Researcher: The target is a carboxypeptidase regulatory-like domain-containing protein from Laceyella.

Target sequence: MNLTRFSSFFLSLLSISMLVSAGCNNLSGDAPNPQPGQRITVTGTVVDTDGHPIAQVLVMPEPADDKSGPIPEIAVYTDAEGRFSWTVPPGTYDFVFRKPGYALHKERVQAIPGKQAPHLRVQLKPN

Starting antibody Fv, numbered sequentially along each chain: VH: QVQLVQSGAEVKKPGASVKVSCKAFGYSFTNYYMQWVRQAPGQGLEWVGWIYPGNGETNYAQKFQGRVTMTRDTSISTAYMELSRLRSDDTAVYYCARPRLTRYAMGIWGQGTMVTVSS VL: DIQMTQSPSSVSASVGDRVTIACRASESIDVFLNWYQQRPGKAPQLLIYAAFILHSGVPSRFSGSGSGTDFTLTINSLQPEDFATYYCQQGRKGPTTFGGGTKLEIK

Computed backbone of the complex, before any changes:
Amino acid sequence: MNLTRFSSFFLSLLSISMLVSAGCNNLSGDAPNPQPGQRITVTGTVVDTDGHPIAQVLVMPEPADDKSGPIPEIAVYTDAEGRFSWTVPPGTYDFVFRKPGYALHKERVQAIPGKQAPHLRVQLKPN
Amino acid sequence: QVQLVQSGAEVKKPGASVKVSCKAFGYSFTNYYMQWVRQAPGQGLEWVGWIYPGNGETNYAQKFQGRVTMTRDTSISTAYMELSRLRSDDTAVYYCARPRLTRYAMGIWGQGTMVTVSS
Amino acid sequence: DIQMTQSPSSVSASVGDRVTIACRASESIDVFLNWYQQRPGKAPQLLIYAAFILHSGVPSRFSGSGSGTDFTLTINSLQPEDFATYYCQQGRKGPTTFGGGTKLEIK
Repeated sequence: MNLTRFSSFFLSLLSISMLVSAGCNNLSGDAPNPQPGQRITVTGTVVDTDGHPIAQVLVMPEPADDKSGPIPEIAVYTDAEGRFSWTVPPGTYDFVFRKPGYALHKERVQAIPGKQAPHLRVQLKPN
Repeated sequence: QVQLVQSGAEVKKPGASVKVSCKAFGYSFTNYYMQWVRQAPGQGLEWVGWIYPGNGETNYAQKFQGRVTMTRDTSISTAYMELSRLRSDDTAVYYCARPRLTRYAMGIWGQGTMVTVSS
Repeated sequence: DIQMTQSPSSVSASVGDRVTIACRASESIDVFLNWYQQRPGKAPQLLIYAAFILHSGVPSRFSGSGSGTDFTLTINSLQPEDFATYYCQQGRKGPTTFGGGTKLEIK
């Protein structure tokens, strides 16, 4: 019963990746993703050049070295407030941001156990 | 250096079985799916199935269900594909491949094993 | 099963040309589309995954685009080593399926 834990909270608030980020859209194939071990949550907000949030931006981690463990083959999109959440194994990644009409953007991130979870502020420029 | 090394070419008669091996190097064998894909001469790529070496779970393409068995030996980081009741249209190069992520984008391929089925 | 249709089945082009290869899925696969290059006598090699992300070591002259059902692979400045057959593959839904291939011949 993982409940309250907490999970939890607020139904659980800090299901943040689950609850508050209800706008984070994940698409996955039909097979389960075996992801044992520690995971690091990378969050962020994507805006345009005027500072307005951009919804439906595809966010994909690209391993920057061979040391990352398996990464879920899922699609994560920003919500109406331009927010996203991605949970990855420890490692170094280029996070790729794509939406038609905008230039492709990459952001290098290190996901390190025990450190503050990275929060990215990303601006996309029009084509 | 991550690589997959497959067993050598096989020549078989119709009705026989073949067991192809795929030895993994340079990564945690139990943390990634292992895919099997075949290619008949002059033809395209055809998915045969996958095994997850961590728990032995398998999934086979419908056309091979009942004739293919995928296994692994985690002590030597080796996956196996056995195809039984061979027929001439099973003649193909059989590849093992490790996905880049969890399942389908196959970033690492073995060199292929030619299996020839002829009378 | 999701059928993947590639076109053209073959194309002949000169060094320096821009080449575009199309792939269509029988139902939406979102961005779960991969591209492979297979040189004669060799195993396939992953070029692009998630429709647009270049696999490690792939030259920037390769690019991919599309989502849903319609996808393209583009080579912006064809080189002699690009002689090969190209396959698309959907990874959205099991069983994973491949297109029929596009053979690229260099004049």

Modeller: All structures and binding outcomes here are predictions from modelled complexes, not measurements.

Researcher: Is heavy Y32R with light I53V a neutral change for binding?

Modeller: Yes, it is predicted to be about neutral. Heavy Y32 only grazes target S68, whereas arginine hydrogen-bonds to the backbone of target D65 and S68. The pose shifts, and light 53 trades a faint contact with target E62 for faint ones with V96 and L104. The new bonds bring no evident net gain, so the start remains the running best.

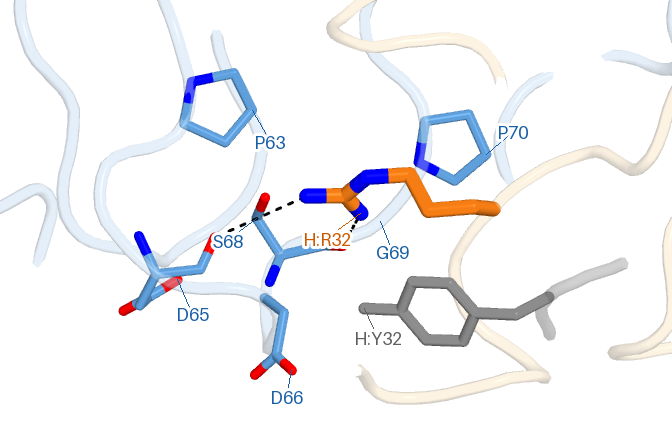
Heavy Y32R near target D65 and S68, with the old side chain gray, the new one orange and target residues blue. Each close-up shows one of several predicted models, with close polar atoms joined by dashes; the text counts only contacts that most of the models share.

Researcher: Is light F32T deleterious to binding?

Modeller: Yes, severely so in the prediction. This CDR-L1 phenylalanine rests against target loop residues E73, I74 and A75, and the mutant has no reliable pose. Threonine probably offers too little hydrophobic surface to replace the ring.

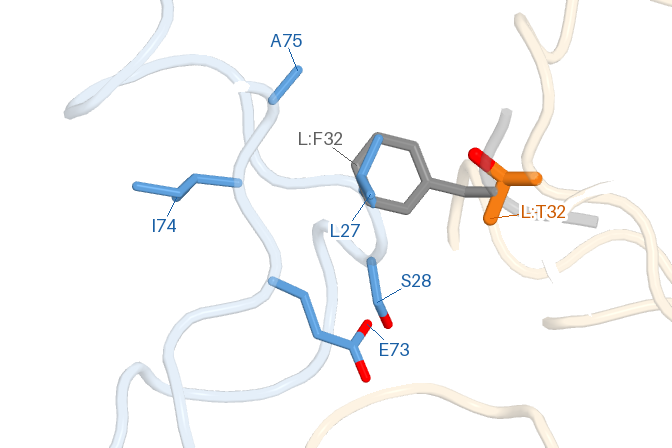
Light F32T beside target E73, I74 and A75.

Researcher: How does heavy Y32N with light F32D and G94T compare with the running best?

Modeller: It probably underperforms by a wide margin. Heavy Y32 and light G94 originally just brush target S68 and D30, respectively, and the mutant cannot be placed confidently. Swapping the light F32 ring for a negative charge near target E73 is a plausible cause, though the edits are not separated.

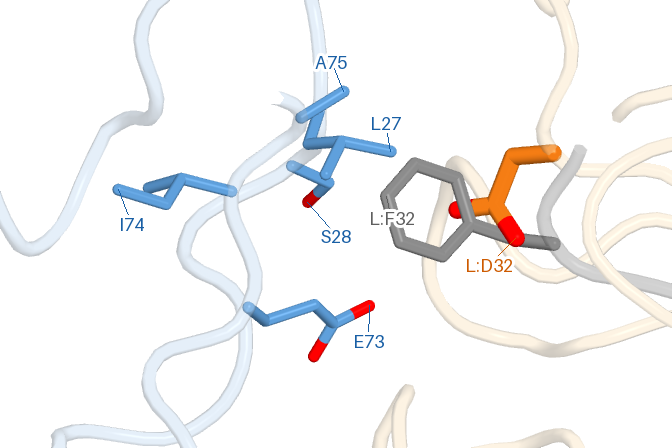
Light F32D with target E73, I74 and A75.

Researcher: Do heavy Y32V and T102Y with light F32V enhance binding?

Modeller: No, they sharply reduce predicted binding. Heavy T102, in CDR-H3, lies at the edge of target I71 and E73, and no dependable pose shows where tyrosine would go. Crowding there or reduced packing at light 32 could be responsible.

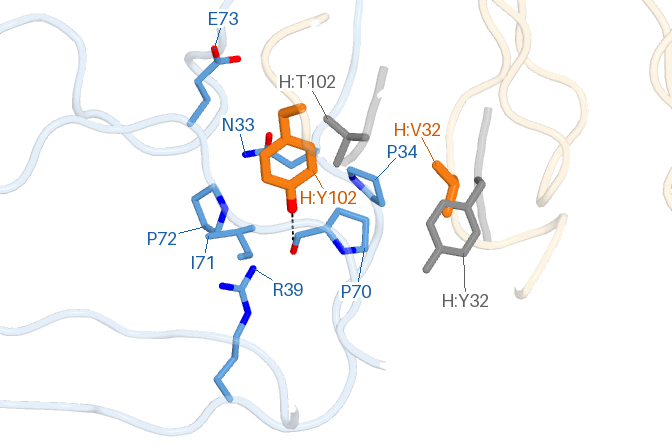
Heavy T102Y and Y32V with target P34, P70, I71 and E73.

Researcher: Is heavy T102M with light V31L likely to hurt the interaction?

Modeller: Yes, it is expected to hurt. Light V31, in CDR-L1, sits against L58 on a target strand. Both replacements are hydrophobic but longer, so fit may be the problem, although the mutant's pose is too uncertain to tell.

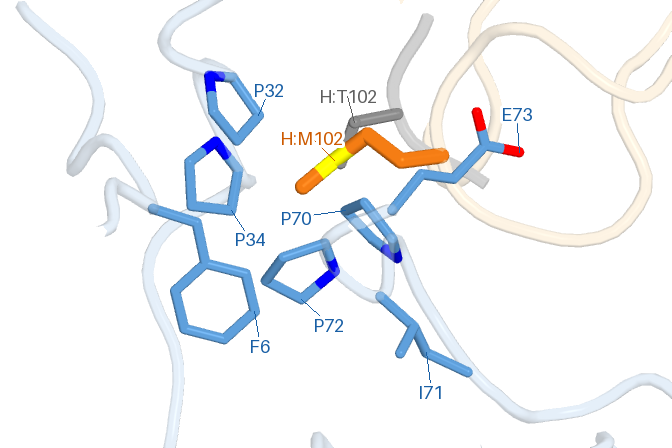
Heavy T102M near target I71 and E73.

Researcher: Is heavy Y52R with light V31W neutral?

Modeller: No, it is predicted to be very detrimental. Heavy Y52, in CDR-H2, skims target P34, and no convincing pose survives the edits. Tryptophan may be too bulky beside target L58, and arginine may suit the proline poorly.

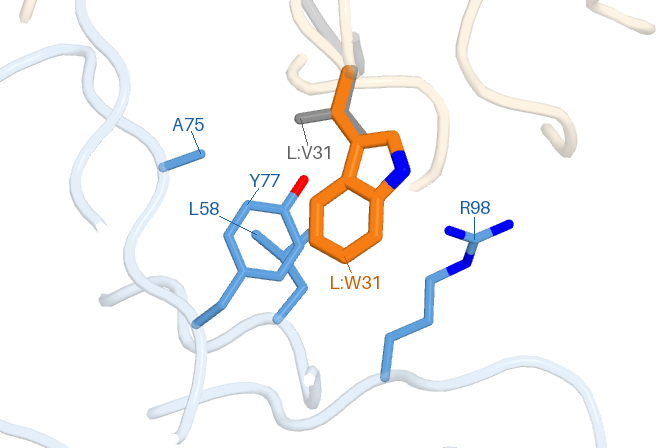
Light V31W, laid onto the earlier design's pose, near target L58, A75, Y77 and R98.

Researcher: Are heavy Y52D, L101R and R103Y together deleterious?

Modeller: Yes, modelled binding is far weaker. In CDR-H3, heavy L101 originally grazes target I71 and heavy R103 leans on target A31. All three edits alter charge, but without a trustworthy pose the loss cannot be assigned to any one.

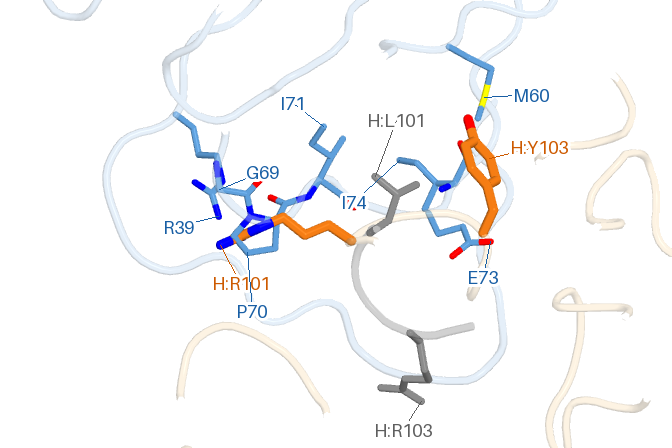
Heavy L101R and R103Y, laid onto the earlier design's pose, with target P70, I71 and E73.

Researcher: Evaluate heavy Y52V alone against the running best.

Modeller: It probably underperforms badly, and it has no reliable pose. The tyrosine's slight contact with target P34 does not explain so large a loss. Its ring may help shape the binding surface in a way that valine cannot.

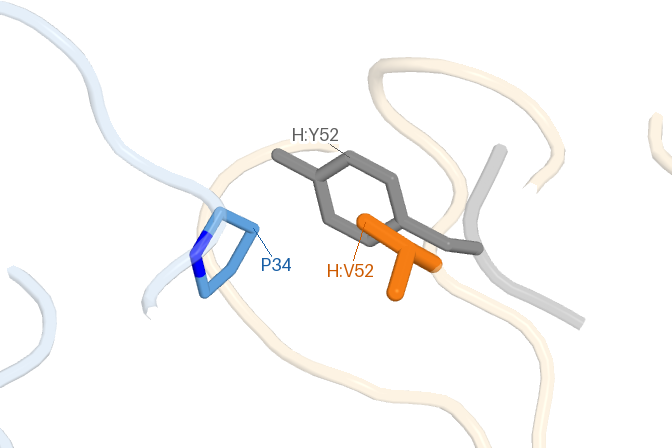
Heavy Y52V beside target P34.

Researcher: Does heavy Y32L with light L54R and R92N enhance binding?

Modeller: No, predicted binding is essentially unaltered. Heavy 32 and light 92 lose marginal contacts with target S68 and S28, while light 54 has no lasting contact either way. In the shifted pose, heavy Y33 meets target A31 and heavy W50 meets target D30 and A31. The start is still the running best.

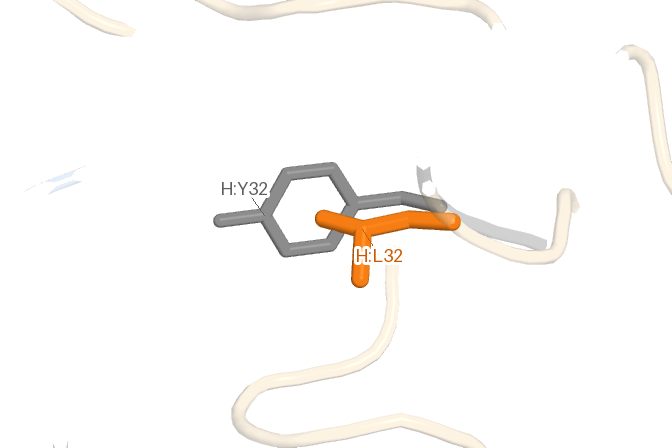
Heavy Y32L, with the old binder laid onto the new pose and no target residue close enough to draw.

Researcher: Is heavy Y33P with light I53M likely to hurt?

Modeller: No, it is predicted to help, and this mutant becomes the running best. Proline in CDR-H1 nestles against target P32, which tyrosine hardly reached. Methionine in CDR-L2 turns a glancing contact with target E62 into packing against E62 and V96, perhaps through its longer, flexible side chain. The pose shifts, also bringing heavy W50 and Y52 against target P32. Neither edit can be credited alone.

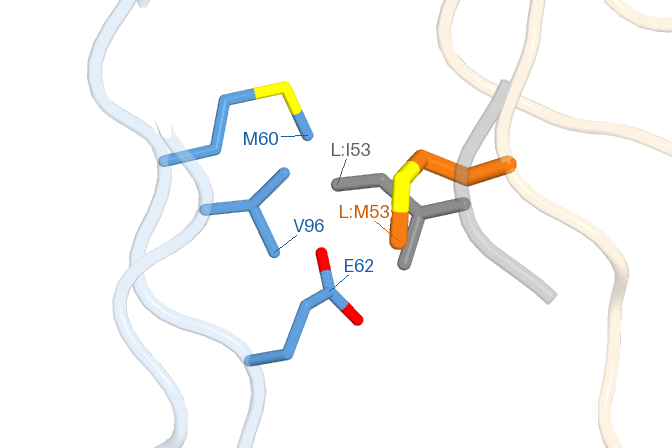
Light I53M with target M60, E62 and V96.

Researcher: Is light R92K neutral on that background?

Modeller: Yes, it is modelled as neutral. Neither residue holds a contact with the target from this CDR-L3 position, and the positive charge is preserved. The edit is not kept.

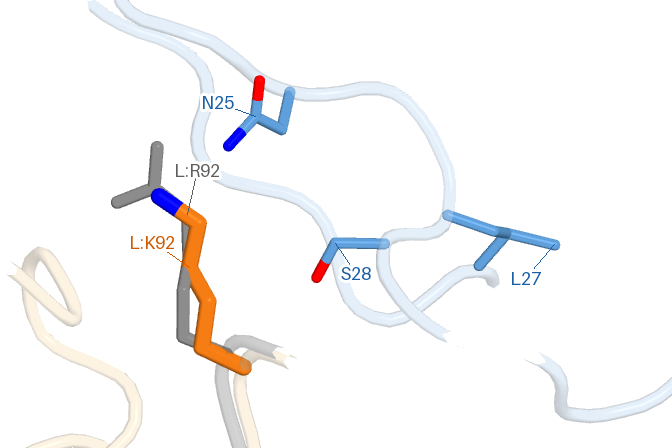
Light R92K near target N25, L27 and S28.

Researcher: Is heavy L101T deleterious?

Modeller: No, it is expected to be neutral. Leucine lies against target I71 and E73, while the shorter threonine retains only I71. A new hydrogen bond from heavy Y104 to the backbone of target G29 may compensate. Leucine stays.

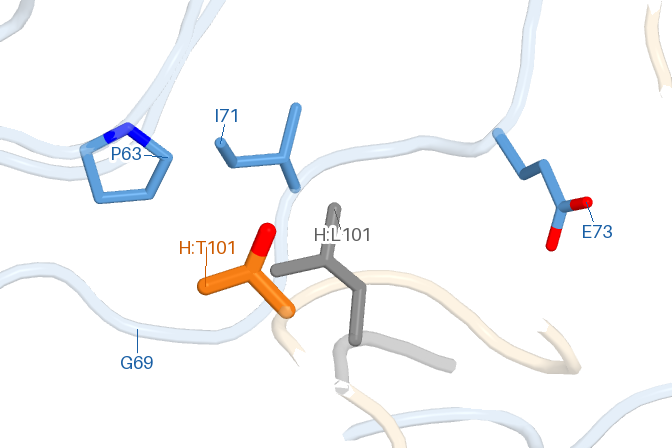
Heavy L101T beside target I71 and E73.

Researcher: How does heavy Y104S compare with the running best?

Modeller: It probably outperforms it by a wide margin, and is carried forward. This CDR-H3 tyrosine packs against and hydrogen-bonds to target D30. Serine instead hydrogen-bonds to target E73 through both backbone and side chain, so a small donor seems to suit that acidic residue.

The pose shifts, setting heavy Y32 against target D66, and heavy P33 and P99 against target P70. The predicted gain comes despite losing heavy R100's salt bridge to target E62 and heavy L101's packing with target I71 and E73.

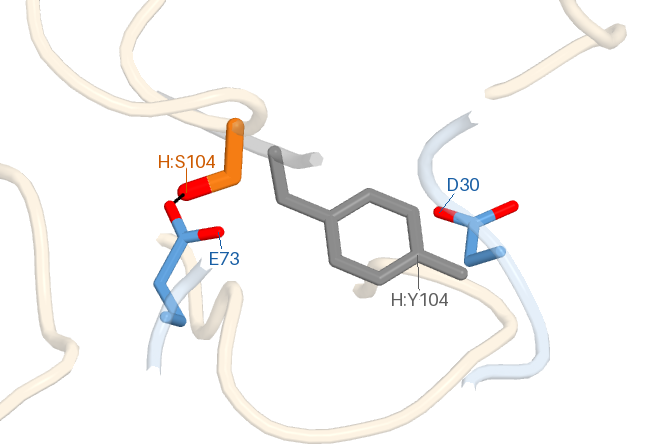
Heavy Y104S with target D30 and E73.

Researcher: Do heavy W50Y and L101P enhance binding?

Modeller: No, they reduce predicted binding. Heavy W50 covers target D30, A31 and P32 and hydrogen-bonds to that D30's backbone, whereas tyrosine merely skims the latter two. Heavy L101 now meets target E62 and P63 and forms a backbone hydrogen bond with target I71. Proline, which lacks an amide hydrogen, keeps only the P63 contact. The pose shifts, and either edit could be costly.

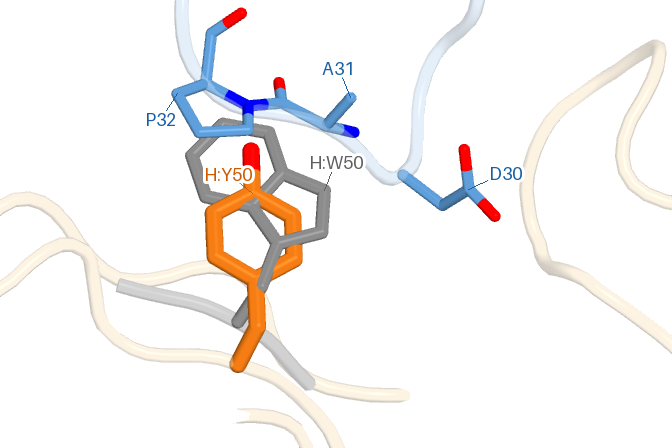
Heavy W50Y beside target D30, A31 and P32.

Researcher: Is light G91H likely to hurt the interaction?

Modeller: Yes, it is predicted to hurt greatly. This CDR-L3 glycine just reaches target E73, and histidine adds only weak contacts with target L27 and D30. The binder shifts, regaining the salt bridge to target E62 but losing CDR-H1 packing against target D66 and P70. There may be little room for a side chain here.

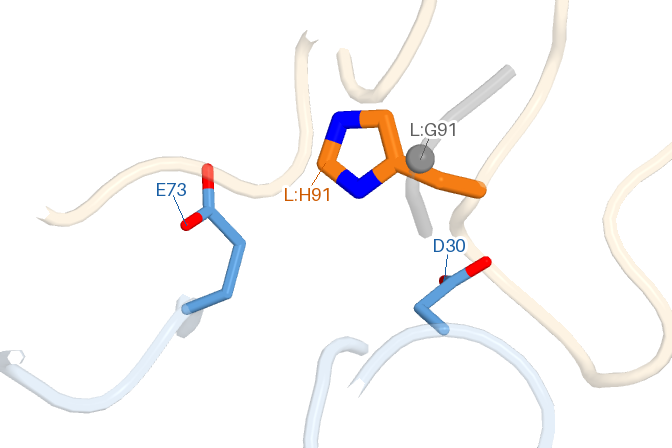
Light G91H near target D30 and E73.

Researcher: Is heavy P33Y with light F32I and H55Q a neutral change?

Modeller: No, it is predicted to be beneficial, and all three edits join the running best. The restored heavy Y33 keeps proline's contact with target P70, adds target P34 and hydrogen-bonds to the backbone of target P32. Light I32 loses target A75 but holds E73 and I74, apparently supplying enough hydrophobic surface. Light 55 has no stable contact before or after.

The pose moves, bringing heavy Y52 onto target P70 and restoring heavy R100's salt bridge, while heavy W50 leaves target P32. The individual contributions are unresolved.

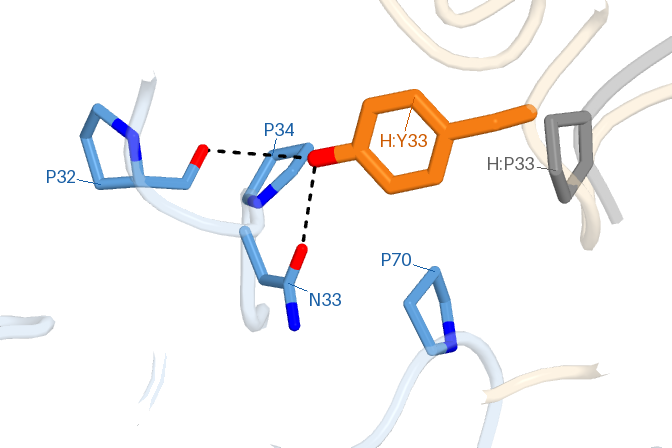
Heavy P33Y with target P32, P34 and P70.

Researcher: Is heavy Y52F with light D30E and G91E deleterious?

Modeller: Yes, strongly so in the prediction, with no credible pose. Beforehand, heavy Y52 lies against target P34 and P70, light D30 rests on target A75, and light G91 grazes target L27, S28 and E73. Glutamate at light 91 could crowd or repel target E73, but the lost tyrosine hydroxyl or longer acid at light 30 may also matter.

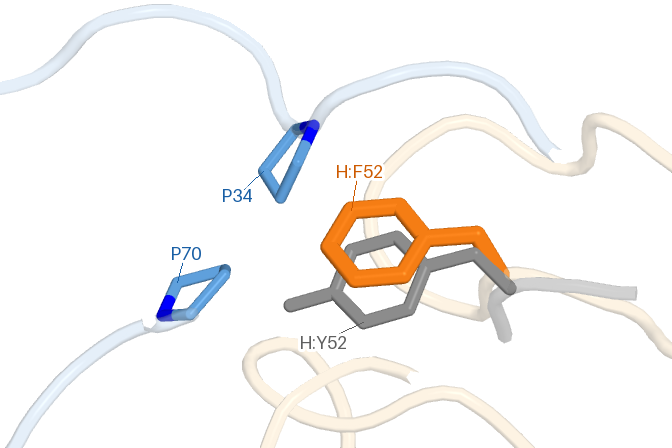
Heavy Y52F beside target P34 and P70.

Researcher: Which design is best overall?

Modeller: The one carrying heavy Y104S and light F32I, I53M and H55Q, with heavy 33 back at tyrosine. It has a confidently modelled interface and is predicted to bind far better than the start.

Its sequence: VH: QVQLVQSGAEVKKPGASVKVSCKAFGYSFTNYYMQWVRQAPGQGLEWVGWIYPGNGETNYAQKFQGRVTMTRDTSISTAYMELSRLRSDDTAVYYCARPRLTRSAMGIWGQGTMVTVSS VL: DIQMTQSPSSVSASVGDRVTIACRASESIDVILNWYQQRPGKAPQLLIYAAFMLQSGVPSRFSGSGSGTDFTLTINSLQPEDFATYYCQQGRKGPTTFGGGTKLEIK

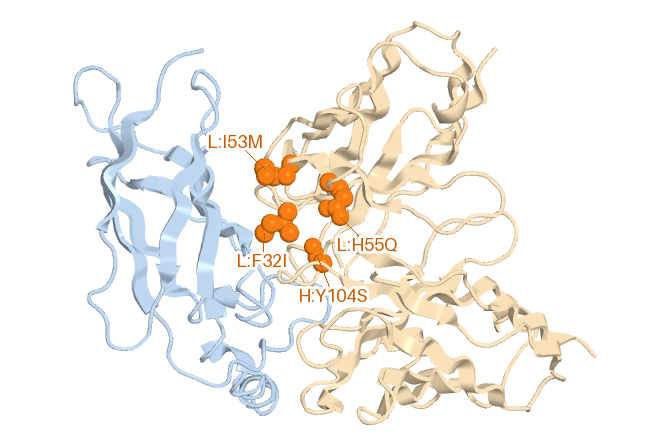
The whole final complex, with the target pale blue, the binder pale orange and side chains that differ from the start as orange spheres.

Researcher: What does this target want from a binder?

Modeller: Along the target's loops, the predictions favor tyrosines at heavy 33 and 52 against target P34 and P70, and a small hydrogen-bond donor at heavy 104 for target E73. Heavy L101 pairs with the backbone of target I71, and a sizeable hydrophobic residue at light 32 covers target E73 and I74.

On the strands, they favor hydrophobic packing: light V31 and F52 against target L58, light A50 against target M60, and light M53 against target M60 and V96. Target E62 takes a salt bridge from heavy R100 and a hydrogen bond from light Y49.

Single edits argue against threonine at light 32, valine at heavy 52 and histidine in place of light G91. Combined edits suggest, less firmly, avoiding larger residues at light 31 and heavy 102, acids near target E73, and proline at heavy 101.